The binder covers a largely helical surface of its target, a type II toxin-antitoxin system VapC family toxin from the Terrabacteria group. Leucines along this surface are interspersed with small and polar residues, and the binder meets them with two helices and the connecting loop. All structures and binding outcomes here are computed rather than measured.

Target sequence: MKYALDSDVLGCAASEGQPLGDPVRRLPQEAESEMHVGSVLLLTEVLANPLREGRATELQLLGSLLAALSLHDITRSTALLATQLAAAYRLRAPDALHLACAVEAGASAFLTANRKDFRRGEILELGVLYPENLQPFTASARSRT

Starting binder: MNKILESAKELAEFFLKEDFKNKEMVYLILEILAGIAEREGEDPEDRELAEEVKELIEKVEKKLQ

Backbone model:
């Protein structure tokens, strides 16, 4: 099972006290899972502000999370697919690029907190999951080991 | 105080202390930090800190080998 993560779920995972961050932080710790994937666009979207503002704790969490992912390049093929997805689903360019990378990387699901622009059941190419659809840490991860 | 260089220094120090599964990703992030150090180090006031960051990056790269 391979998830494709967008930038807002990484933001949730890097924020202390954010309840939706706990399921995302657990994903890299699951043994025998396929390495999860994201677009190289994640680098810019999640790192630029904390680098500029000196948010050391956030940077360390983001660095750890990014170092657990495989990042998919944005190529001409990615841009052509993103254009089709943006037209079909009224996505803004960054969202369409994230989705296009997820599709090209063969992800099993697209994990996002953007419920407004990524509604479940509306994207034909890939299933959409939200962080709350991942099992709670205390209820699930312990009982399956 | 150059906050961007301080951030780069702290992230490089973090990678020096910790181990990670995806070394390729750490190399990519180090490339970002190296670009930051090069750009910010053009200011003479920031040159010493920029060189510190470059030295930390080299240490992390040696650790990853």
């Amino acid at each position: 099972m391979k998830y494709a993560l967008d930038s807002d779920v990484l933001g949730c995972a890097a924020s202390e006290g954010q309840p939706l961050g706990d399921p995302v932080r657990r994903l890299p710790q699951e043994a025998e899972s396929e390495m999860h994937v994201g677009s190289v666009l994640l680098l810019t979207e999640v790192l630029a502000n904390p680098l500029r503002e000196g948010r050391a704790t956030e940077l360390q969490l983001l660095g750890s999370l990014l170092a657990a992912l495989s990042l998919h390049d944005i190529t001409r093929s990615t841009a052509l697919l993103a254009t089709q997805l943006a037209a079909a689903y009224r996505l803004r360019a960054p969202d369409a690029l994230h989705l296009a990378c997820a599709v090209e990387a063969g992800a099993s699901a697209f994990l996002t907190a953007n419920r407004k622009d990524f509604r479940r059941g509306e994207i034909l190419e890939l299933g959409v999951l939200y962080p709350e659809n991942l099992q709670p840490f205390t209820a699930s991860a312990r009982s399956r080991t | 105080m150059n906050k961007i260089l301080e951030s780069a220094k702290e992230l490089a120090e973090f990678f020096l202390k910790e181990d990670f599964k995806n070394k390729e990703m750490v190399y990519l992030i180090l490339e970002i930090l190296a670009g930051i150090a090069e750009r910010e180090g053009e200011d003479p006031e920031d040159r010493e800190l920029a060189e510190e960051v470059k030295e930390l990056i080299e240490k992390v790269e040696k650790k990853l080998q």

Every mutation is in the binder, and the parent sequence is the best design so far.

## Trial 1

Problem: In the binder's first helix, L11 only grazes target L59 and Q60. Is L11M predicted to be favourable or unfavourable for binding?

Solution: Neither; it looks neutral, and L11 stays. Methionine packs against target L59, apparently doing no better than leucine.

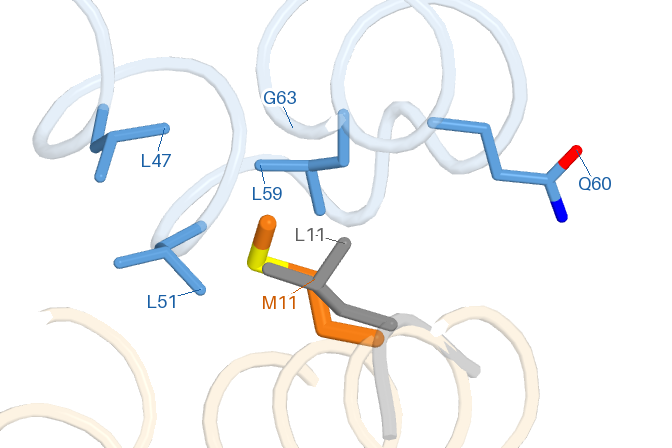
L11M near target L59 and Q60, with the old side chain gray, the new one orange and target residues blue. Here and below, any dashes link polar atoms that lie close in one sampled model; the text counts only contacts that most of the models share.

## Trial 2

Problem: S7, in the first helix, rests on target L51 and hydrogen-bonds to the backbone of L51 and G54. Is the S7T variant expected to bind less or more avidly than the parent sequence?

Solution: Less avidly, by prediction. Threonine touches target L51, G54 and L59 but loses the hydrogen bonds. Its extra methyl may prevent the hydroxyl from lining up.

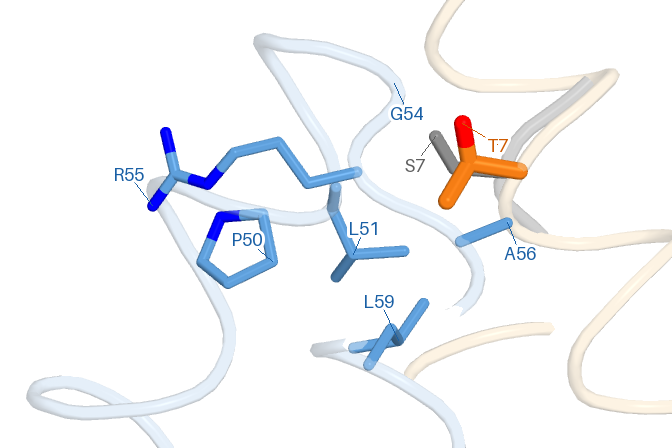
S7T beside target L51, G54 and L59.

## Trial 3

Problem: Loop residue N22 contacts target M35 and hydrogen-bonds to the backbone of A67 and L69. Would N22S improve predicted binding?

Solution: Yes, and N22S is carried forward. Serine keeps those bonds and packs on target A67 instead of M35, while binder K21 gains a backbone bond to A67. The shorter side chain probably lets the loop sit more snugly.

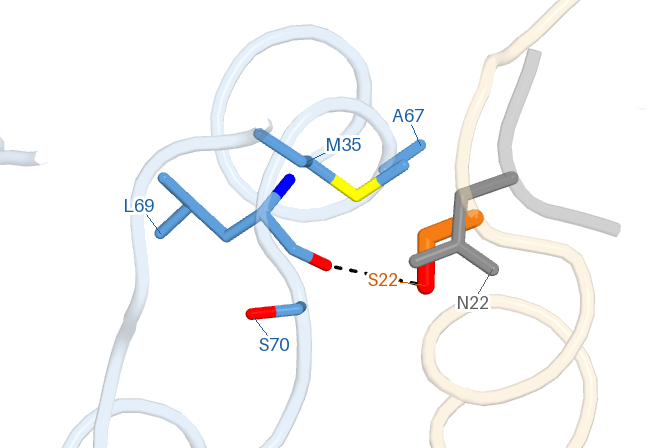
N22S with target M35, A67 and L69.

## Trial 4

Problem: F14, in the first helix, lies on target Q60 and S64; I29, in the second, contacts target L43 and L66. State whether F14Y+I29V is favourable or unfavourable for predicted binding.

Solution: Strongly unfavourable. Tyrosine keeps the same partners, while valine trades L43 and L66 for target L47. Reduced hydrophobic packing may contribute, but the mutations' effects cannot be separated.

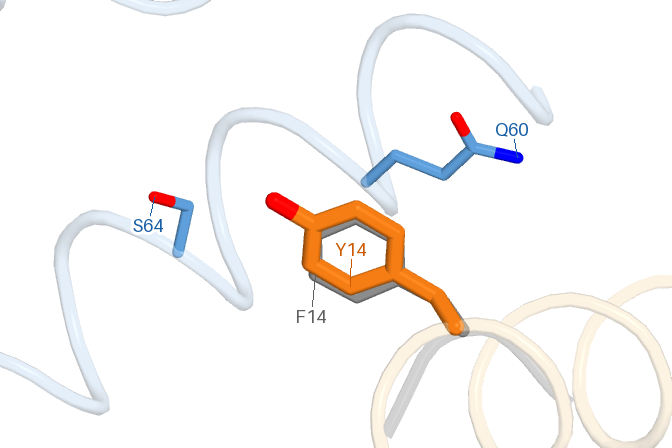
F14Y over target Q60 and S64.

## Trial 5

Problem: I29 sits against target L43 and L66. Should the I29L variant bind less or more avidly in the model?

Solution: Less avidly. Leucine retains only L66, and binder S22 loses its bond to target L69. Isoleucine's branching seems to fit this hydrophobic patch better.

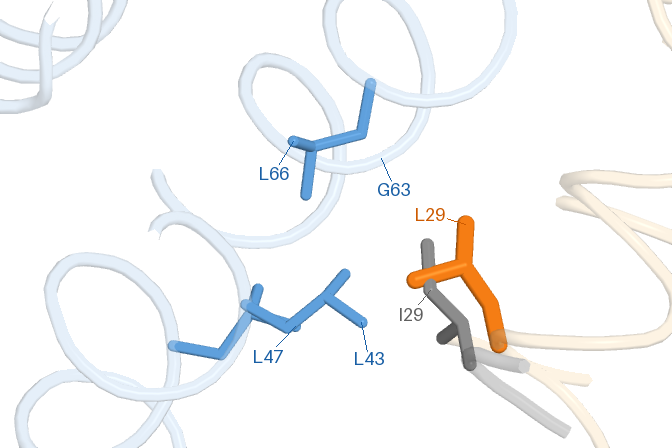
I29L near target L43 and L66.

## Trial 6

Problem: F14 covers target Q60 and S64. Would swapping the parent sequence for the F14E variant improve predicted binding?

Solution: No, it is a setback. Glutamate touches only Q60, and a charge is probably a poor replacement for nonpolar cover here.

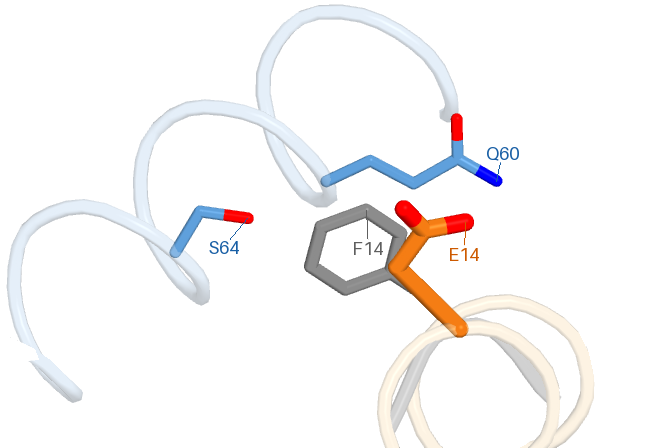
F14E beside target Q60 and S64.

## Trial 7

Problem: S7 packs on target L51 and hydrogen-bonds to its backbone. Is S7W computed to be favourable or unfavourable?

Solution: Highly unfavourable. Tryptophan spreads over target L51, G54, R55, A56 and L59 but loses the bond. Broader contact does not compensate, perhaps because the ring crowds a tight site.

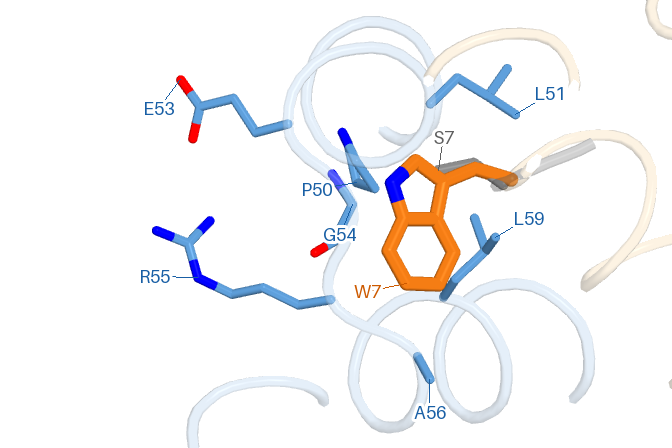
S7W among target L51, G54, R55, A56 and L59.

## Trial 8

Problem: K3, early in the first helix, only brushes target L51 through G54. Is the K3N variant predicted to bind less or more avidly?

Solution: About equally avidly, so K3 stays. Asparagine is just as peripheral, which likely explains the tie.

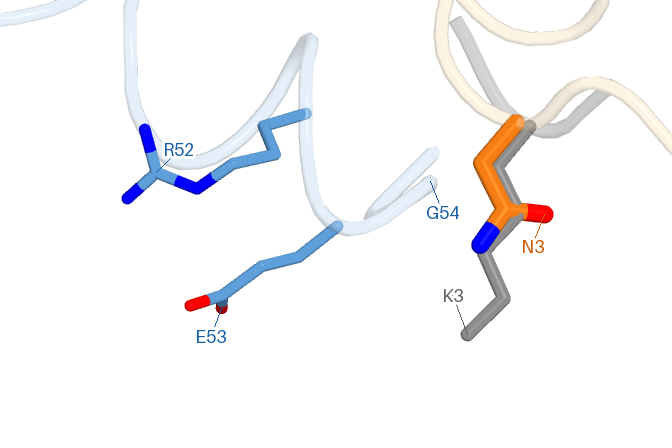
K3N near target R52, E53 and G54.

## Trial 9

Problem: S7 contacts target L51 and bonds to its backbone. Would S7E improve the modelled interaction?

Solution: No, it is a major setback. Glutamate touches target L51, G54 and A56, and bonds to the backbone of A56 instead. Like threonine and tryptophan, it loses the L51 bond, suggesting that serine's size and bonding geometry matter.

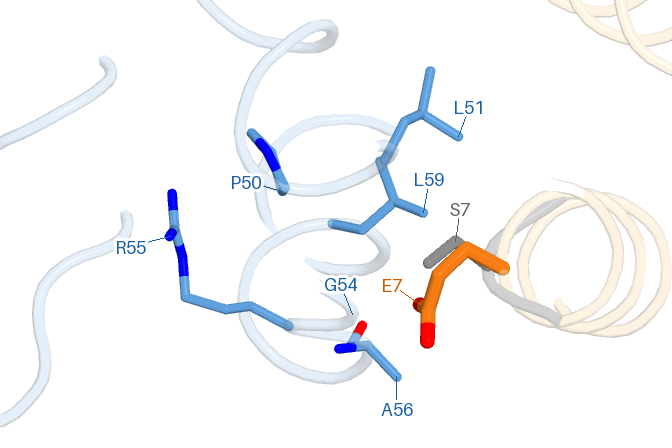
S7E with target L51, G54 and A56.

## Trial 10

Problem: In the first helix, I4 packs on target R52, and E10 hardly reaches target A56 and Q60. State whether I4K+E10A is favourable or unfavourable for predicted binding.

Solution: Favourable, and both mutations join the parent sequence. K4 still touches R52, A10's backbone hydrogen-bonds to Q60, and binder K3 and S7 gain contact with target E53 and G54, respectively. The helix may settle closer, though neither mutation can be credited alone.

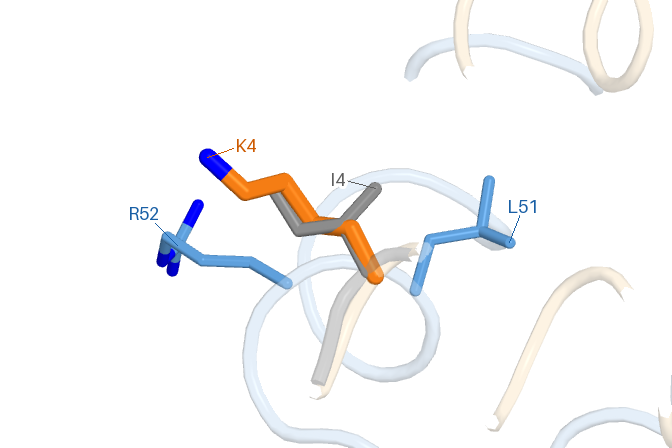
I4K beside target L51 and R52.

## Trial 11

Problem: F14 still rests on target Q60 and S64. Is the F14L variant expected to bind less or more avidly?

Solution: More avidly, by prediction, so L14 is kept. Leucine contacts only Q60, but binder A10 now packs there too, and binder F20 reaches S64. Glutamate also touched only Q60, so leucine's advantage plausibly lies in being both compact and nonpolar.

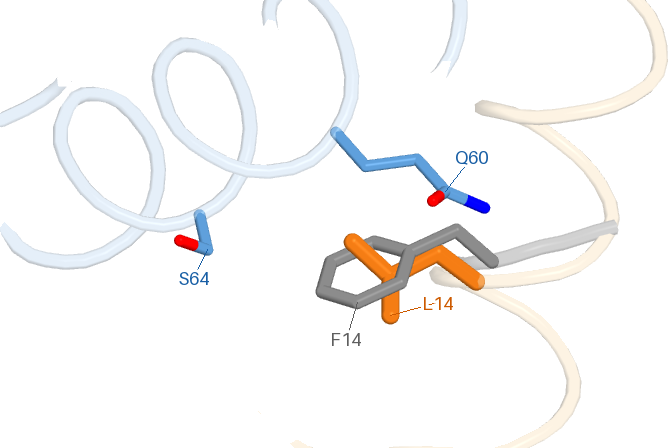
F14L next to target Q60 and S64.

## Trial 12

Problem: M25, in the second helix, lies against target L66, L69 and L71. Would M25F improve predicted binding?

Solution: No, it is a lateral change, and M25 stays. Phenylalanine adds target G38, L43 and S70, while binder F20 loses target S64. The patch seems to accept either hydrophobic side chain.

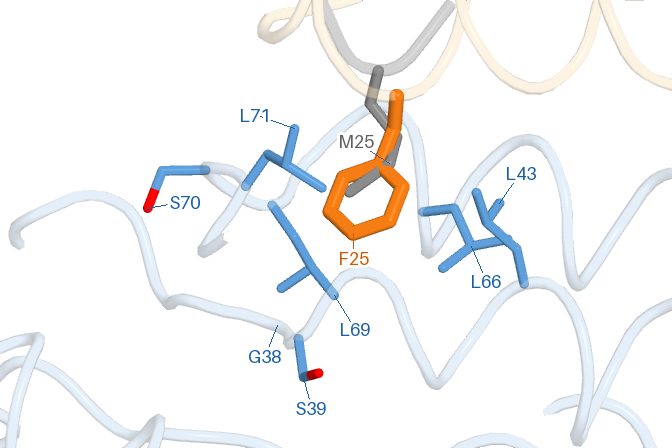
M25F among target G38, L43, L66, L69, S70 and L71.

## Trial 13

Problem: Loop residue K21 hydrogen-bonds to the backbone of target P28. Is K21V favourable or unfavourable for modelled binding?

Solution: Unfavourable. Valine merely skims target A67, and binder F20 loses target S64. Lysine's long reach and amino group probably help tether the loop.

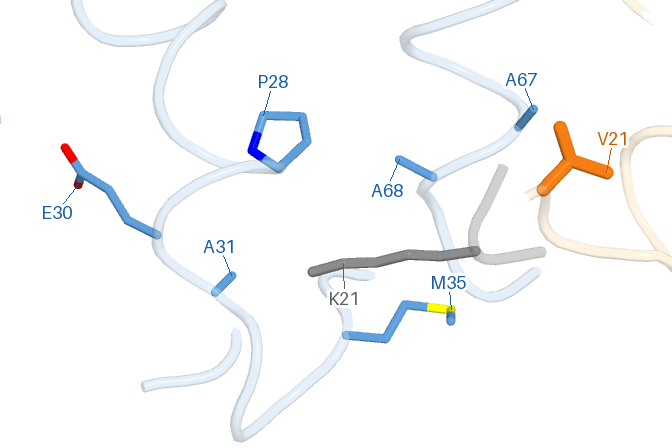
K21V near target P28 and A67.

## Trial 14

Problem: K3 now touches target E53, and I29 contacts target L47 and L66. Is the K3I+I29L variant predicted to bind less or more avidly?

Solution: Less avidly. I3 touches target E53 and G54, L29 retains only L66, and binder S7 loses its bond to target L51. I29L was also a setback alone, making it a likely contributor; K3I's share is unknown.

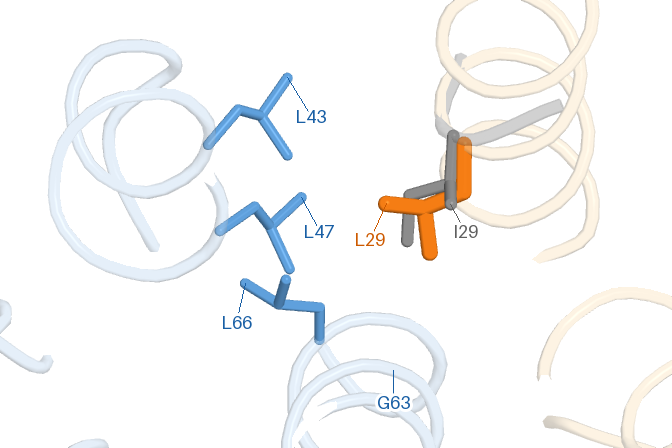
I29L beside target L47 and L66.

## Trial 15

Problem: Binder L28, in the second helix, packs against target L43 and L71. Would L28I improve predicted binding?

Solution: No, it is a sideways move, and L28 stays. Isoleucine keeps only L71, so the L43 contact appears dispensable at this position.

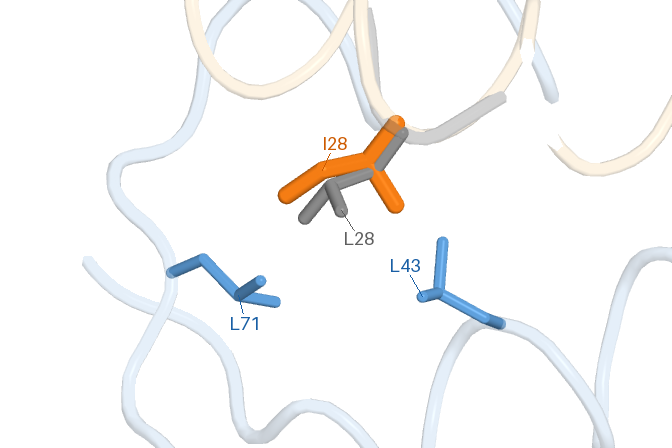
L28I with target L43 and L71.

## Trial 16

Problem: K4 now makes only marginal contact with target L51 and R52. State whether K4M is favourable or unfavourable for predicted binding.

Solution: Neither, so K4 remains. Methionine packs on L51 without evident benefit, suggesting a tolerant position at the rim.

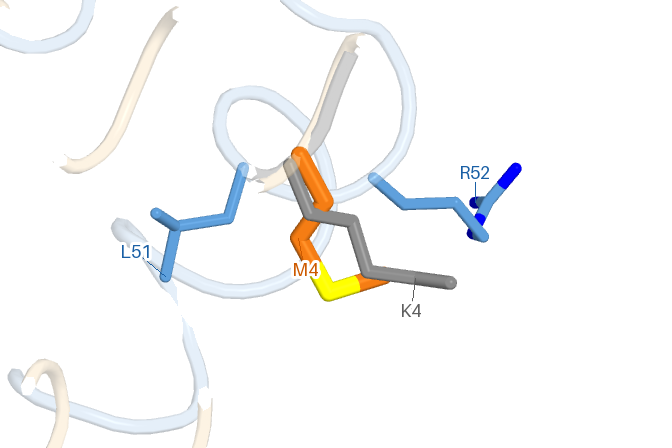
K4M near target L51 and R52.

## Trial 17

Problem: K21 bonds to target P28, while L33, in the second helix, scarcely meets target L51. Is the K21A+L33Q variant expected to bind less or more avidly?

Solution: Far less avidly, by prediction. The variant cannot be placed reliably on the target, so no contacts explain the result. Alanine cannot supply lysine's side-chain bond, and glutamine might disturb the binder's own packing; either could contribute.

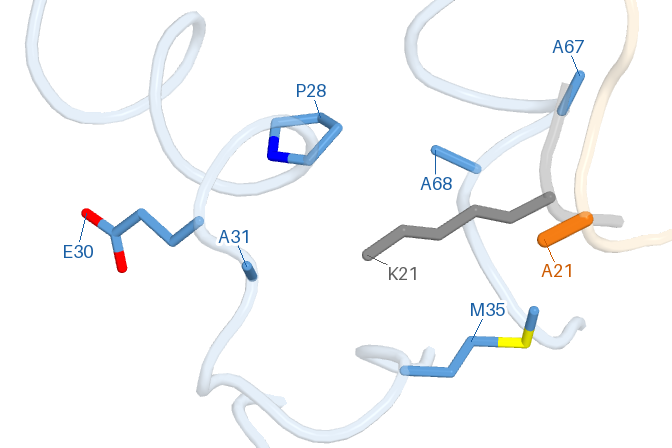
K21A with target P28 and A67.

## Trial 18

Problem: Loop residue F20 lies on target S64 and A67. Would F20R improve predicted binding?

Solution: No, it is a step back. Arginine keeps only A67, and binder K21 loses its bond to target P28. The nonpolar ring probably covers these small residues and steadies the loop better.

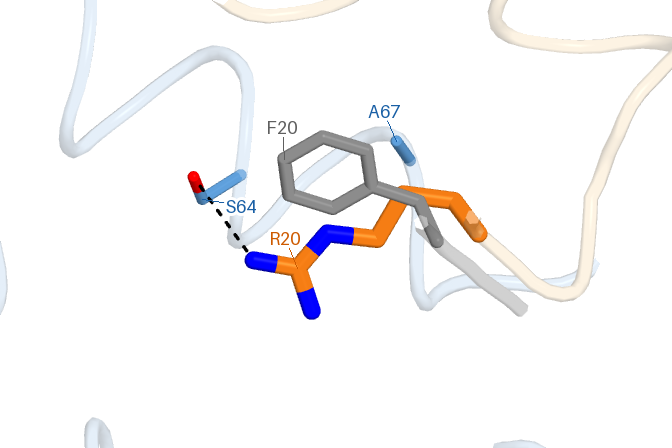
F20R beside target S64 and A67.

## The final design

The best design overall carries I4K+E10A+F14L+N22S. Its predicted binding is far better than the starting binder's, and its interface is modelled with confidence.

Final binder: MNKKLESAKALAELFLKEDFKSKEMVYLILEILAGIAEREGEDPEDRELAEEVKELIEKVEKKLQ

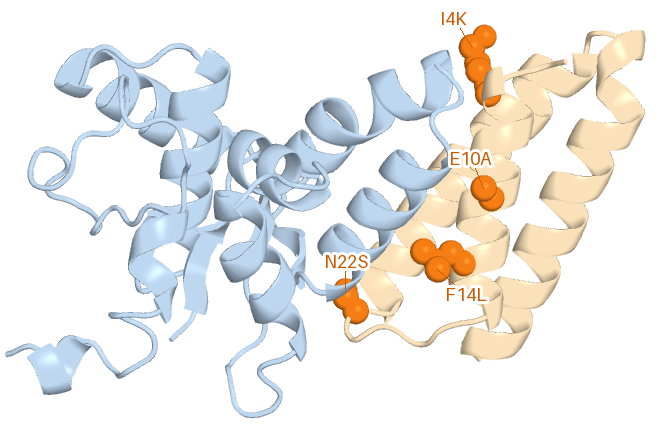
The whole final complex, with the target pale blue, the binder pale orange and side chains that differ from the start as orange spheres.

## What this target wants

In the binder's first helix, the predictions favour serine at 7, bonded to the backbone of target L51, and leucine at 14, against target Q60. Alanine at 10 also meets Q60, though its support comes only from a paired mutation. In the loop, they favour phenylalanine at 20 over target S64 and A67, lysine at 21 reaching target P28, and serine at 22 along the backbone of target A67 and L69.

The second helix presents hydrophobic side chains at 25, 28, 29, 32 and 36 to target L43, L47, L51, L66, L69 and L71, with isoleucine preferred at 29. Positions 3, 4, 11, 25 and 28 each tolerate the single substitution tried, while 15, 32 and 36 make contact but are untested.

The predictions argue against anything larger than serine at 7, glutamate at 14, arginine at 20, a short nonpolar residue at 21 and leucine at 29. Extra contact alone does not reliably help, especially when it costs a hydrogen bond to the target's backbone.